# A minibinder at the surface of a DUF2528 family protein

The binder covers a patch of helices and loops on its target, a DUF2528 family protein from Pseudomonadota, where hydrophobic side chains lie among acidic ones. All structures here are predicted, and every binding outcome is computed from them rather than measured.

Target sequence: MKKRYKLDSGMDTSITLEIDTGKIPEDLAREINAFWIEGDYILDLSDGDAFQAVARRAAGPLLGYLLDGYHERGAVETLAGDEGWPDAANGGITIIDHEIPLLGSGDFEVTEIAA

Starting binder, 64 residues: MTLAMEIAVALMRQGTLDEARASARQLIDAGALAPEDAEELIRLFDEQEEKYDEAEKKGWPVRR

This is the structural model for those sequences.
């Protein structure tokens, strides 16, 4: 079975993640989330949905890799070698779509401030 | 989240477990925290250390 989550942050940042629950079963999803200090808090925000908690944990790092210029599969491969992530994340999590902020020279508002 | 948990999360975002524990010790030694917050912060990192030990046994990457 596959579960799909769209995660939004602000007006210009989003990522859609698909979790293959055959590769990341619920008990593994609970272990991934529980590795981190705030795991219980994130699970509670997720209404007890361990797969949503995993998606929340994955979104930031994956968006960071995408911003650094990784393609979607490479971002997931890298995540699956990161601290606290089992190998099953590679293939167990798929990026379906994403939107990252515009960071070109013309996209910034500038205010001079005192030194 | 409690104040101690917010601090622990912030410290873990900035570095390794060992670096976060060292920074937490500095805050405690400086008297920056009420005793109960200091005790909770120590407990949270002791628990995180145990989670790292368990993750290593499973072959998961960890970085101290």
């Amino acid at each position: 079975m596959k579960k799909r989550y769209k995660l939004d942050s602000g007006m210009d940042t989003s990522i859609t993640l698909e979790i293959d629950t055959g590769k990341i079963p619920e008990d593994l999803a609970r272990e991934i989330n529980a590795f981190w200090i705030e795991g219980d808090y994130i699970l509670d925000l997720s209404d007890g949905d361990a797969f949503q908690a995993v998606a929340r944990r994955a979104a930031g790092p994956l968006l960071g890799y995408l911003l650094d210029g990784y393609h979607e599969r490479g971002a997931v491969e890298t995540l699956a070698g990161d601290e606290g992530w089992p190998d099953a994340a590679n293939g167990g999590i798929t990026i379906i779509d994403h939107e990252i902020p515009l960071l070109g020279s013309g996209d910034f508002e500038v205010t001079e401030i005192a030194a | 989240m409690t104040l101690a948990m917010e601090i622990a999360v912030a410290l873990m975002r900035q570095g390794t477990l060992d670096e976060a524990r060292a920074s937490a010790r500095q805050l405690i030694d400086a008297g920056a925290l009420a005793p109960e917050d200091a005790e909770e912060l120590i407990r949270l990192f002791d628990e995180q250390e145990e989670k790292y030990d368990e993750a290593e046994k499973k072959g998961w990457p960890v970085r101290r």

At the start, the binder's helix 1 lies against target I37 and E38, and its helix 3 runs past target I37, F35, A34 and E31. Its C-terminal loop reaches target L28, I32 and the stretch from G81 to P86. Each variant carries mutations in the binder and is compared with the template, the best design so far.

## Helices 1 and 3 against the target

What do Y52W and K58H, both in helix 3, do to the binder's affinity? They lower it sharply, in the prediction. In the template, Y52 rests on target F35 and hydrogen-bonds to target E83, while K58 forms a salt bridge with target E31. The variant cannot be placed reliably. Added bulk and lost charge are both plausible causes.

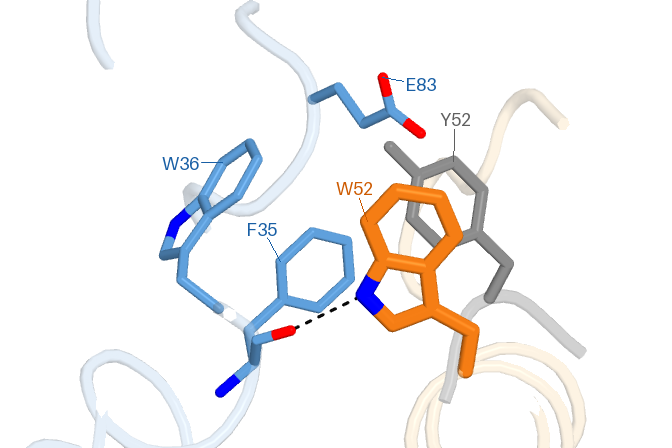
Y52W, with the old side chain in gray, the new one in orange, and target F35, W36 and E83 in blue. Here and below, any dashes link polar atoms that lie close in one sampled model; the text counts only contacts that most of the models share.

Does a variant with A8I in helix 1 and V62N in the C-terminal loop bind more tightly or more loosely than the template? Far more loosely, as modelled. A8 normally touches target I37, and V62 touches target F35. No dependable complex emerges, so crowding by isoleucine cannot be told apart from the cost of putting a polar amide beside an aromatic ring.

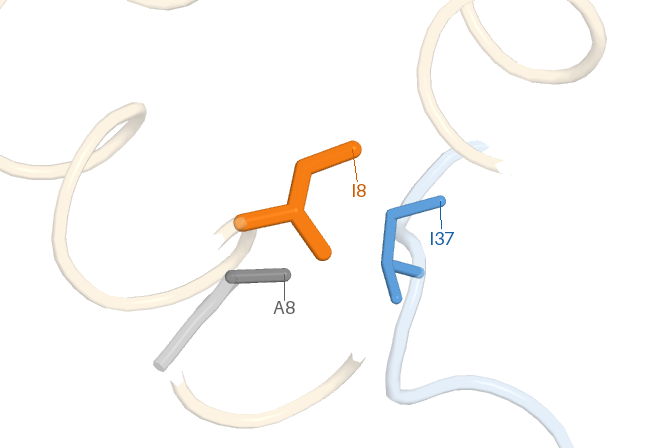
A8I beside target I37.

Does K58A alone strengthen, weaken or preserve binding? It weakens it, by the computed estimate. Lysine reaches from helix 3 to pair with target E31, whereas the short, neutral alanine makes no lasting contact. The salt bridge appears to be worth keeping.

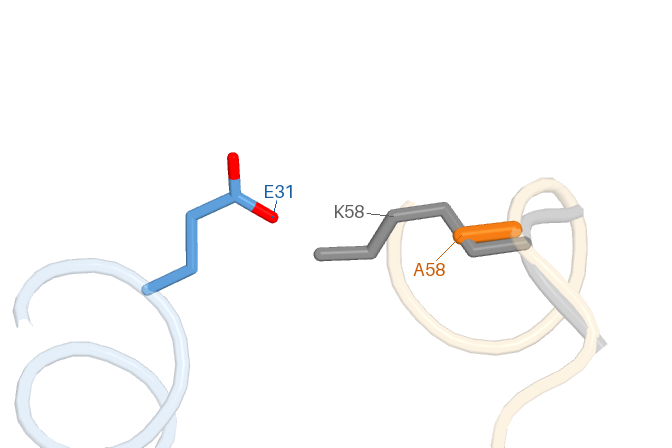
K58A beside target E31.

What do A8V and V9Y, neighbors in helix 1, do to affinity? They are predicted to lower it. V8 still meets target I37, but Y9 only grazes target E38, against which valine sits in the template. Binder F45 also loses touch with target I37. The larger side chains may fit less well here, though neither can be blamed alone.

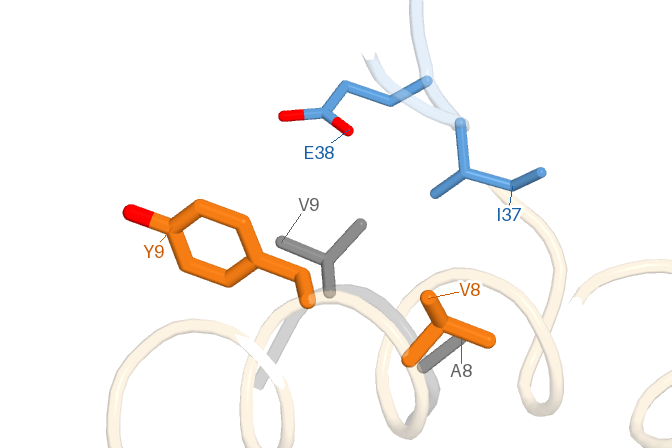
A8V and V9Y with target I37 and E38.

Does the Y52I variant bind more tightly or more loosely? More tightly, according to the prediction, and it becomes the template. Isoleucine keeps this helix 3 position against target F35 but gives up tyrosine's contact with target E83, hydrogen bond included. Binder M5, M12 and E47 now meet target I37 as A8 and F45 leave it, and binder K51 loses its hydrogen bond to the backbone of target W36. A compact hydrophobic side chain may let the helices settle more favorably than an aromatic ring does.

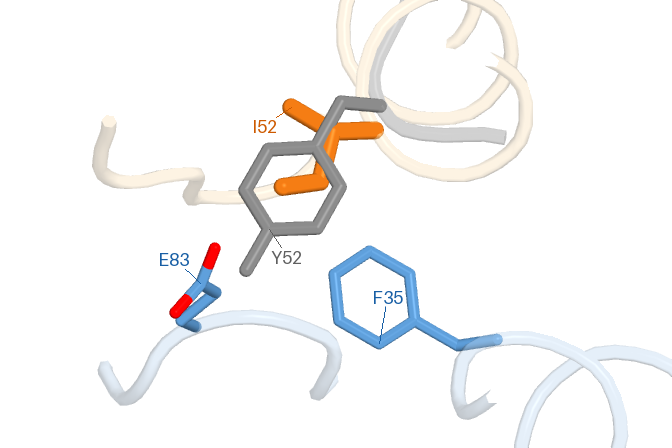
Y52I with target F35 and E83.

Do L44V and Q48K, both in helix 3, strengthen, weaken or preserve binding? They strengthen it, by the computed estimate, and both join Y52I in the template. V44 touches target I37, as leucine does. Compared with glutamine, K48 keeps the hydrogen bond to the backbone of target F35, loses the one to I37, and lies against F35 and I37 instead of W36 and I37. Binder A8 and F45 return to target I37, while binder M5, E47 and K51 leave target E38, I37 and W36, respectively. A positive charge may suit this acidic surface, but this variant does not separate the two mutations.

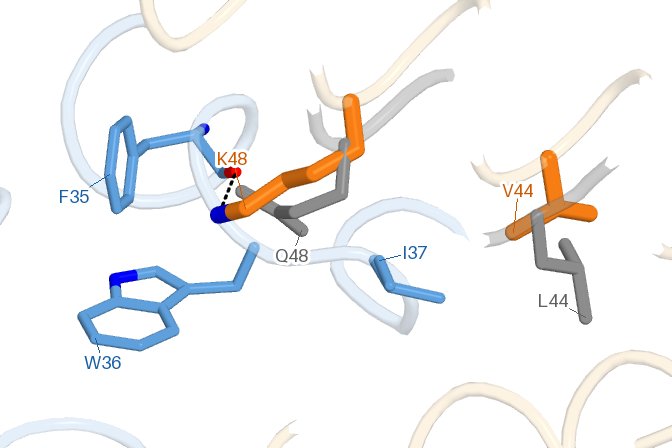
Q48K and L44V with target F35, W36 and I37.

What does K48Q, restoring glutamine while V44 stays, do to affinity? It greatly lowers predicted affinity. Glutamine still hydrogen-bonds to the backbone of target F35 and touches I37, but no longer packs against F35. Binder K51 regains its bond to the backbone of target W36, without making up the difference. Lysine itself therefore matters in this template, perhaps through both its charge and its long hydrocarbon stem.

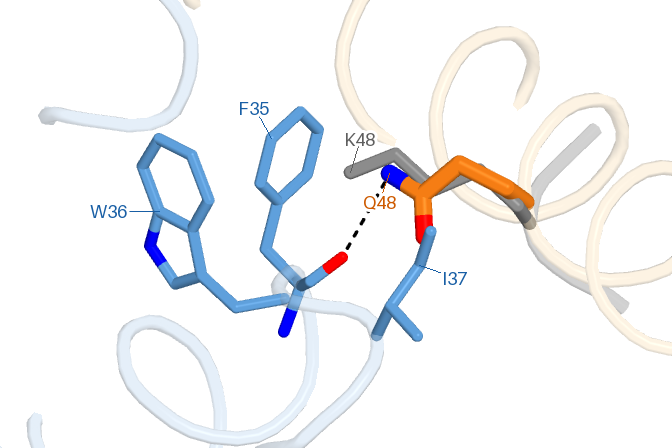
K48Q with target F35, W36 and I37.

## The C-terminal loop and the patch around target F35

Does the variant with K51M and V62A bind more tightly or more loosely? Much more loosely, as computed. In the template, K51 of helix 3 lies along target A34 and F35, and V62 in the loop only brushes target F35 and E83. The variant has no well-defined binding mode. Losing a positive charge or trimming the loop side chain could be responsible.

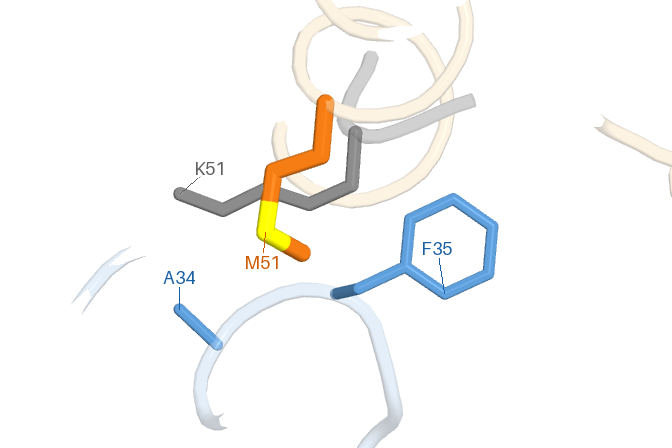
K51M with target A34 and F35.

Does P61F strengthen, weaken or preserve binding? It is expected to weaken it severely. The loop proline nestles against target G81 and D82, and its backbone hydrogen-bonds to that of target G84. With phenylalanine, the binder's placement becomes uncertain. Proline restricts backbone motion, so it may hold the loop in the shape these contacts require.

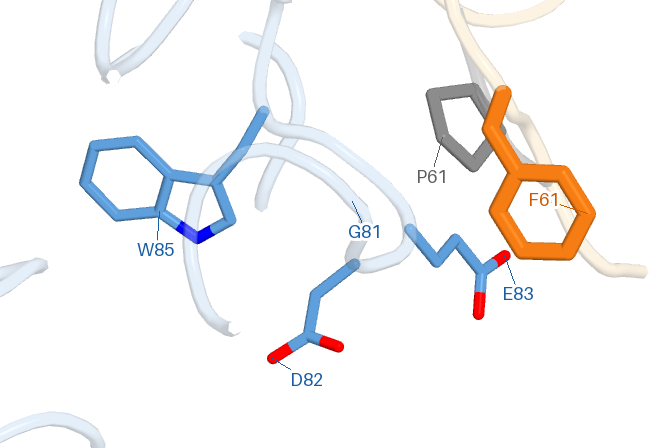
P61F with target G81, D82, E83 and W85.

What do M5H in helix 1 and W60L in the loop do to affinity? Predicted affinity falls steeply. In the template, M5 touches target I37, while W60 spreads across target L28, E31, I32, G84 and P86. No reliable arrangement is found for the variant. Leucine probably cannot cover what tryptophan covers, although the more polar histidine may also contribute.

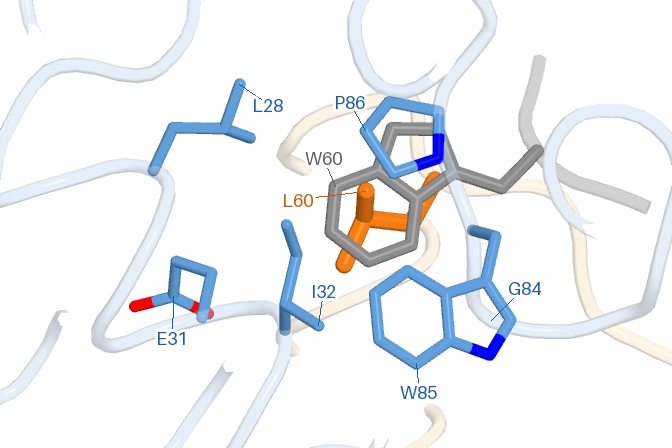
W60L with target L28, E31, I32, G84, W85 and P86.

With K48H and R63H, does the binder hold more tightly or more loosely? Far more loosely, in the model. H48 keeps lysine's contacts with target F35 and I37, and H63 in the loop keeps arginine's packing and backbone hydrogen bond with target E83. Binder M5 gains contact with target E38. The contacts do not explain the drop, but exchanging positive side chains for mostly neutral histidines might.

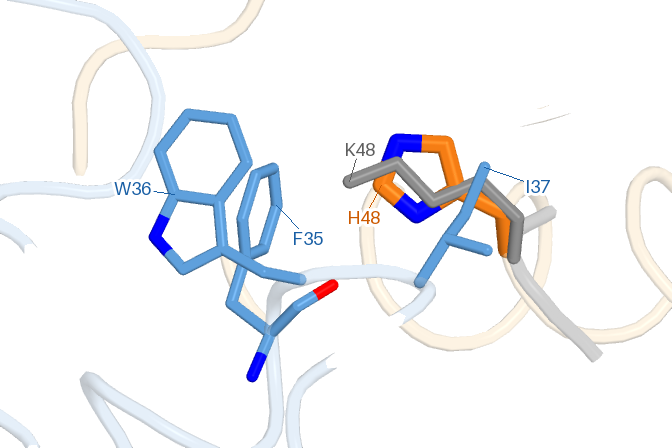
K48H with target F35, W36 and I37.

Do M1K and R63N, at opposite ends of the binder, strengthen, weaken or preserve binding? They weaken it greatly, by the computed estimate. Position 1 trades its packing against target Y41 for a salt bridge with target E38. N63 keeps the backbone bond to target E83 and adds a side-chain hydrogen bond. Binder M5 reaches target E38, but A8 and F45 come away from target I37. The new polar contacts apparently fail to repay what is lost.

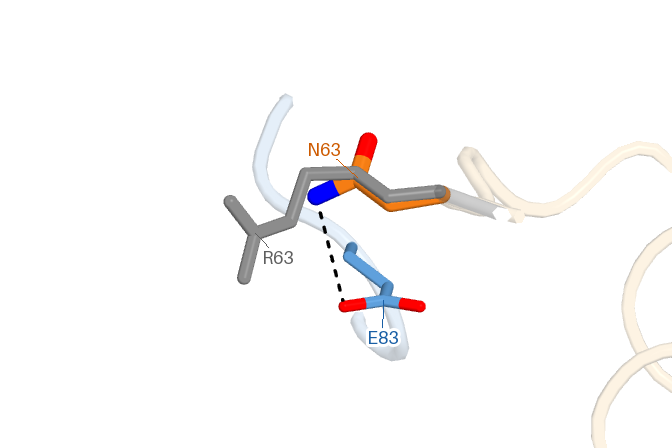
R63N beside target E83.

What does K48Y do to affinity? It lowers modelled affinity by a wide margin. Tyrosine retains the hydrogen bond to the backbone of target F35, but leans on W36 and I37 instead of F35 and I37. Binder A8 loses target I37, and binder P61 loses target G81 and D82. Besides removing the charge, the ring seems to disturb the fit as far away as the loop.

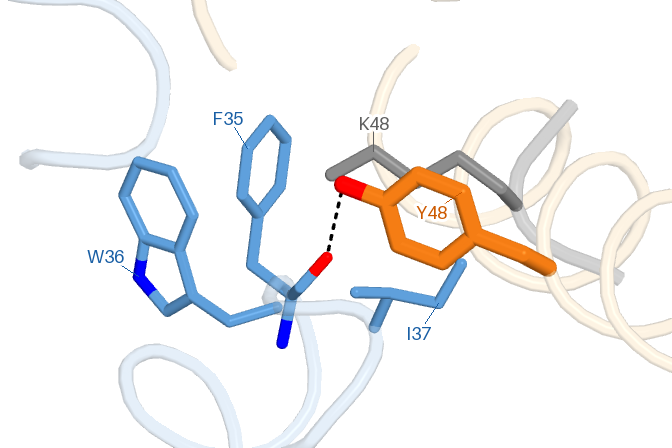
K48Y with target F35, W36 and I37.

Does the W60F variant bind more tightly or more loosely? Much more loosely, the prediction says. Phenylalanine still reaches target L28, I32, G84 and P86, but misses target E31, against which binder K58 now packs. An aromatic ring alone appears insufficient at this loop position, and tryptophan's larger surface probably fills the site better.

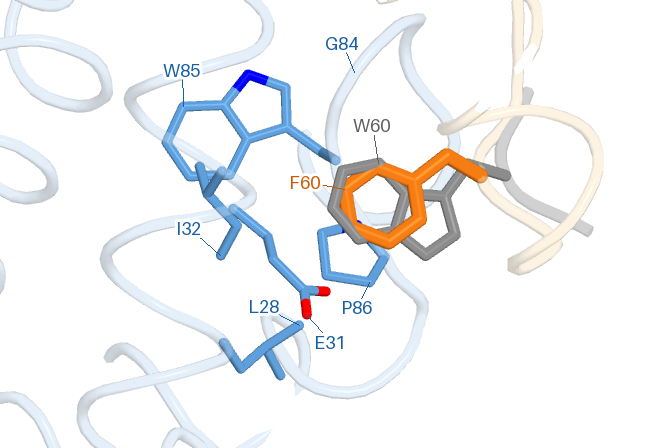
W60F with target L28, E31, I32, G84, W85 and P86.

## Target I37 and the acidic rim

Do M5F and V62R strengthen, weaken or preserve binding? They weaken it drastically, as computed. The template has a flexible methionine from helix 1 against target I37, and a loop valine lightly touching target F35 and E83. The variant finds no convincing position on the target. Either the rigid ring or the long arginine may be hard to accommodate, and extra positive charge is no guarantee of a gain.

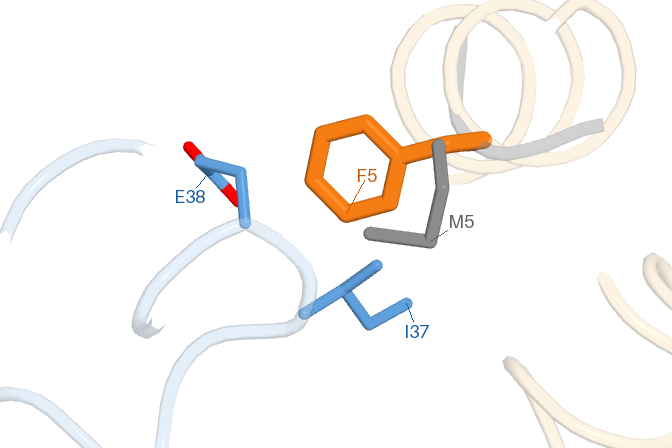
M5F, with the variant laid onto the template's pose, beside target I37 and E38.

What does R63K do to affinity? Nothing meaningful: predicted affinity holds steady, and the template keeps arginine. Lysine rests against target E83 and makes the same hydrogen bond through its backbone. Either long, positive side chain seems to suit this acidic neighbor.

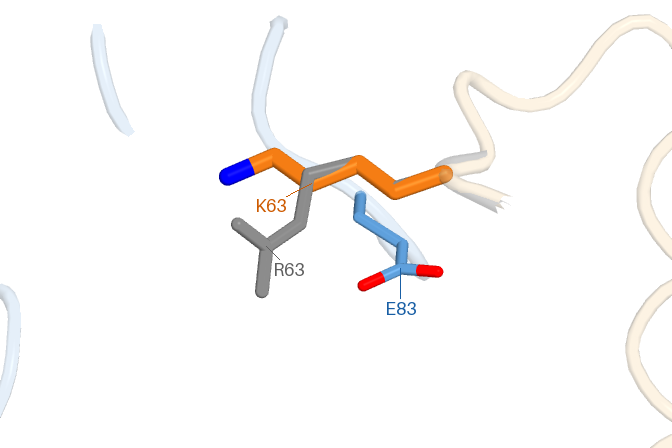
R63K beside target E83.

Does the variant with K58L and R63L bind more tightly or more loosely? Far more loosely, as modelled. L63 preserves the contacts with target E83, but L58 loses the salt bridge to target E31 and finds no stable replacement. Binder E54 now lies near target E31, where the negative charges may repel, and binder A8 and F45 lose target I37. The lost salt bridge echoes K58A, though R63L may add to the cost.

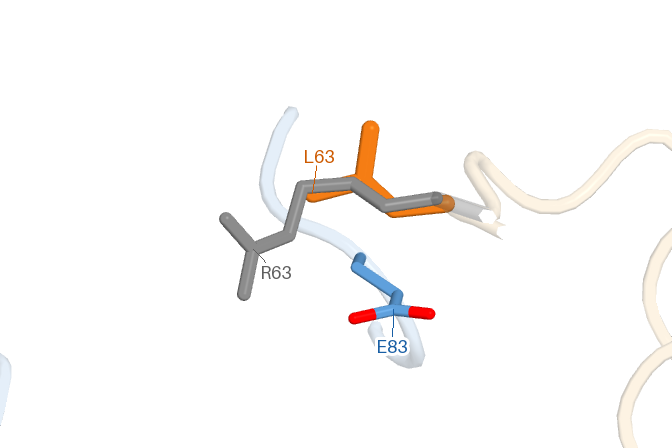
R63L beside target E83.

Do M12S in helix 1 and K51L in helix 3 strengthen, weaken or preserve binding? They are predicted to weaken it greatly. M12 sits against target I37, and K51 against target A34 and F35, whereas their replacements only skim those partners. Both new side chains are shorter, which suggests that reach matters, but their separate effects are unknown.

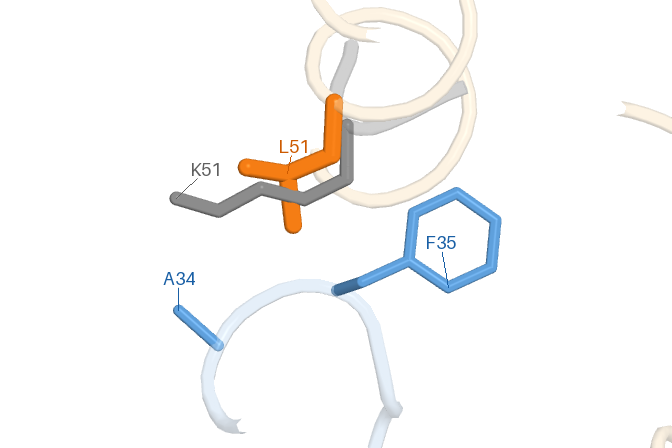
K51L with target A34 and F35.

What does K48E do to affinity? It sharply lowers computed affinity. Lysine hydrogen-bonds to the backbone of target F35 and lies against F35 and I37, while glutamate yields no trustworthy complex. Repulsion from the acidic surface is a likely reason, consistent with lysine also outperforming glutamine, histidine and tyrosine here.

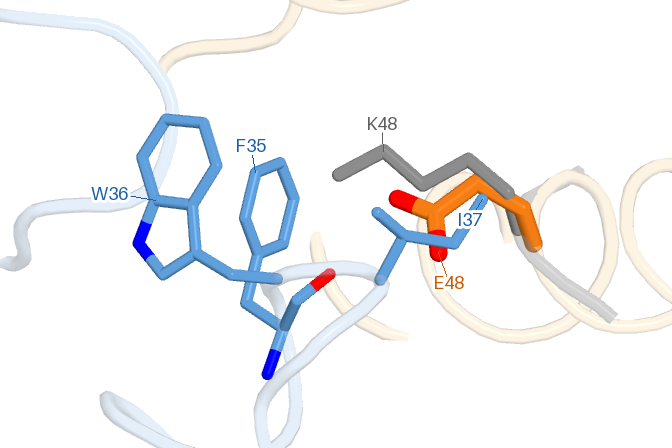
K48E with target F35, W36 and I37.

## The whole interface

The best design carries L44V, Q48K and Y52I, and is predicted to bind far better than the starting binder, with a confidently modelled interface.

Its sequence is: MTLAMEIAVALMRQGTLDEARASARQLIDAGALAPEDAEELIRVFDEKEEKIDEAEKKGWPVRR

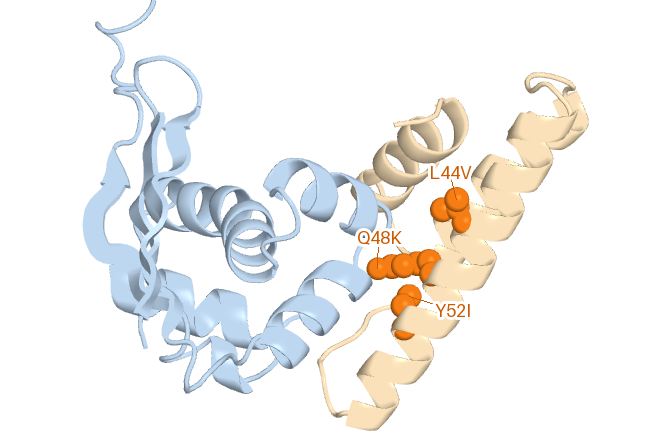
The final complex, with the target in pale blue, the binder in pale orange, and the side chains changed by L44V, Q48K and Y52I as orange spheres.

What does this target want from a binder? The predictions favor nonpolar packing around target F35 and I37, with well-placed positive charges nearby. Against target F35, they prefer lysine at binder position 48 and a compact isoleucine at 52, accompanied by K51 and A55. Target I37 is surrounded by binder M5, A8, V9, M12, V44 and F45, although no variant isolates their individual roles. Toward the C-terminus, the predictions favor lysine at 58 for target E31, a full tryptophan at 60, proline at 61, and either arginine or lysine at 63 beside target E83.

They disfavor neutral or acidic replacements at 48, loss of the salt bridge at 58, a smaller side chain at 60 and an aromatic ring at 61. Paired mutations also suggest, less firmly, avoiding extra bulk in helix 1 and shorter side chains at 12 and 51.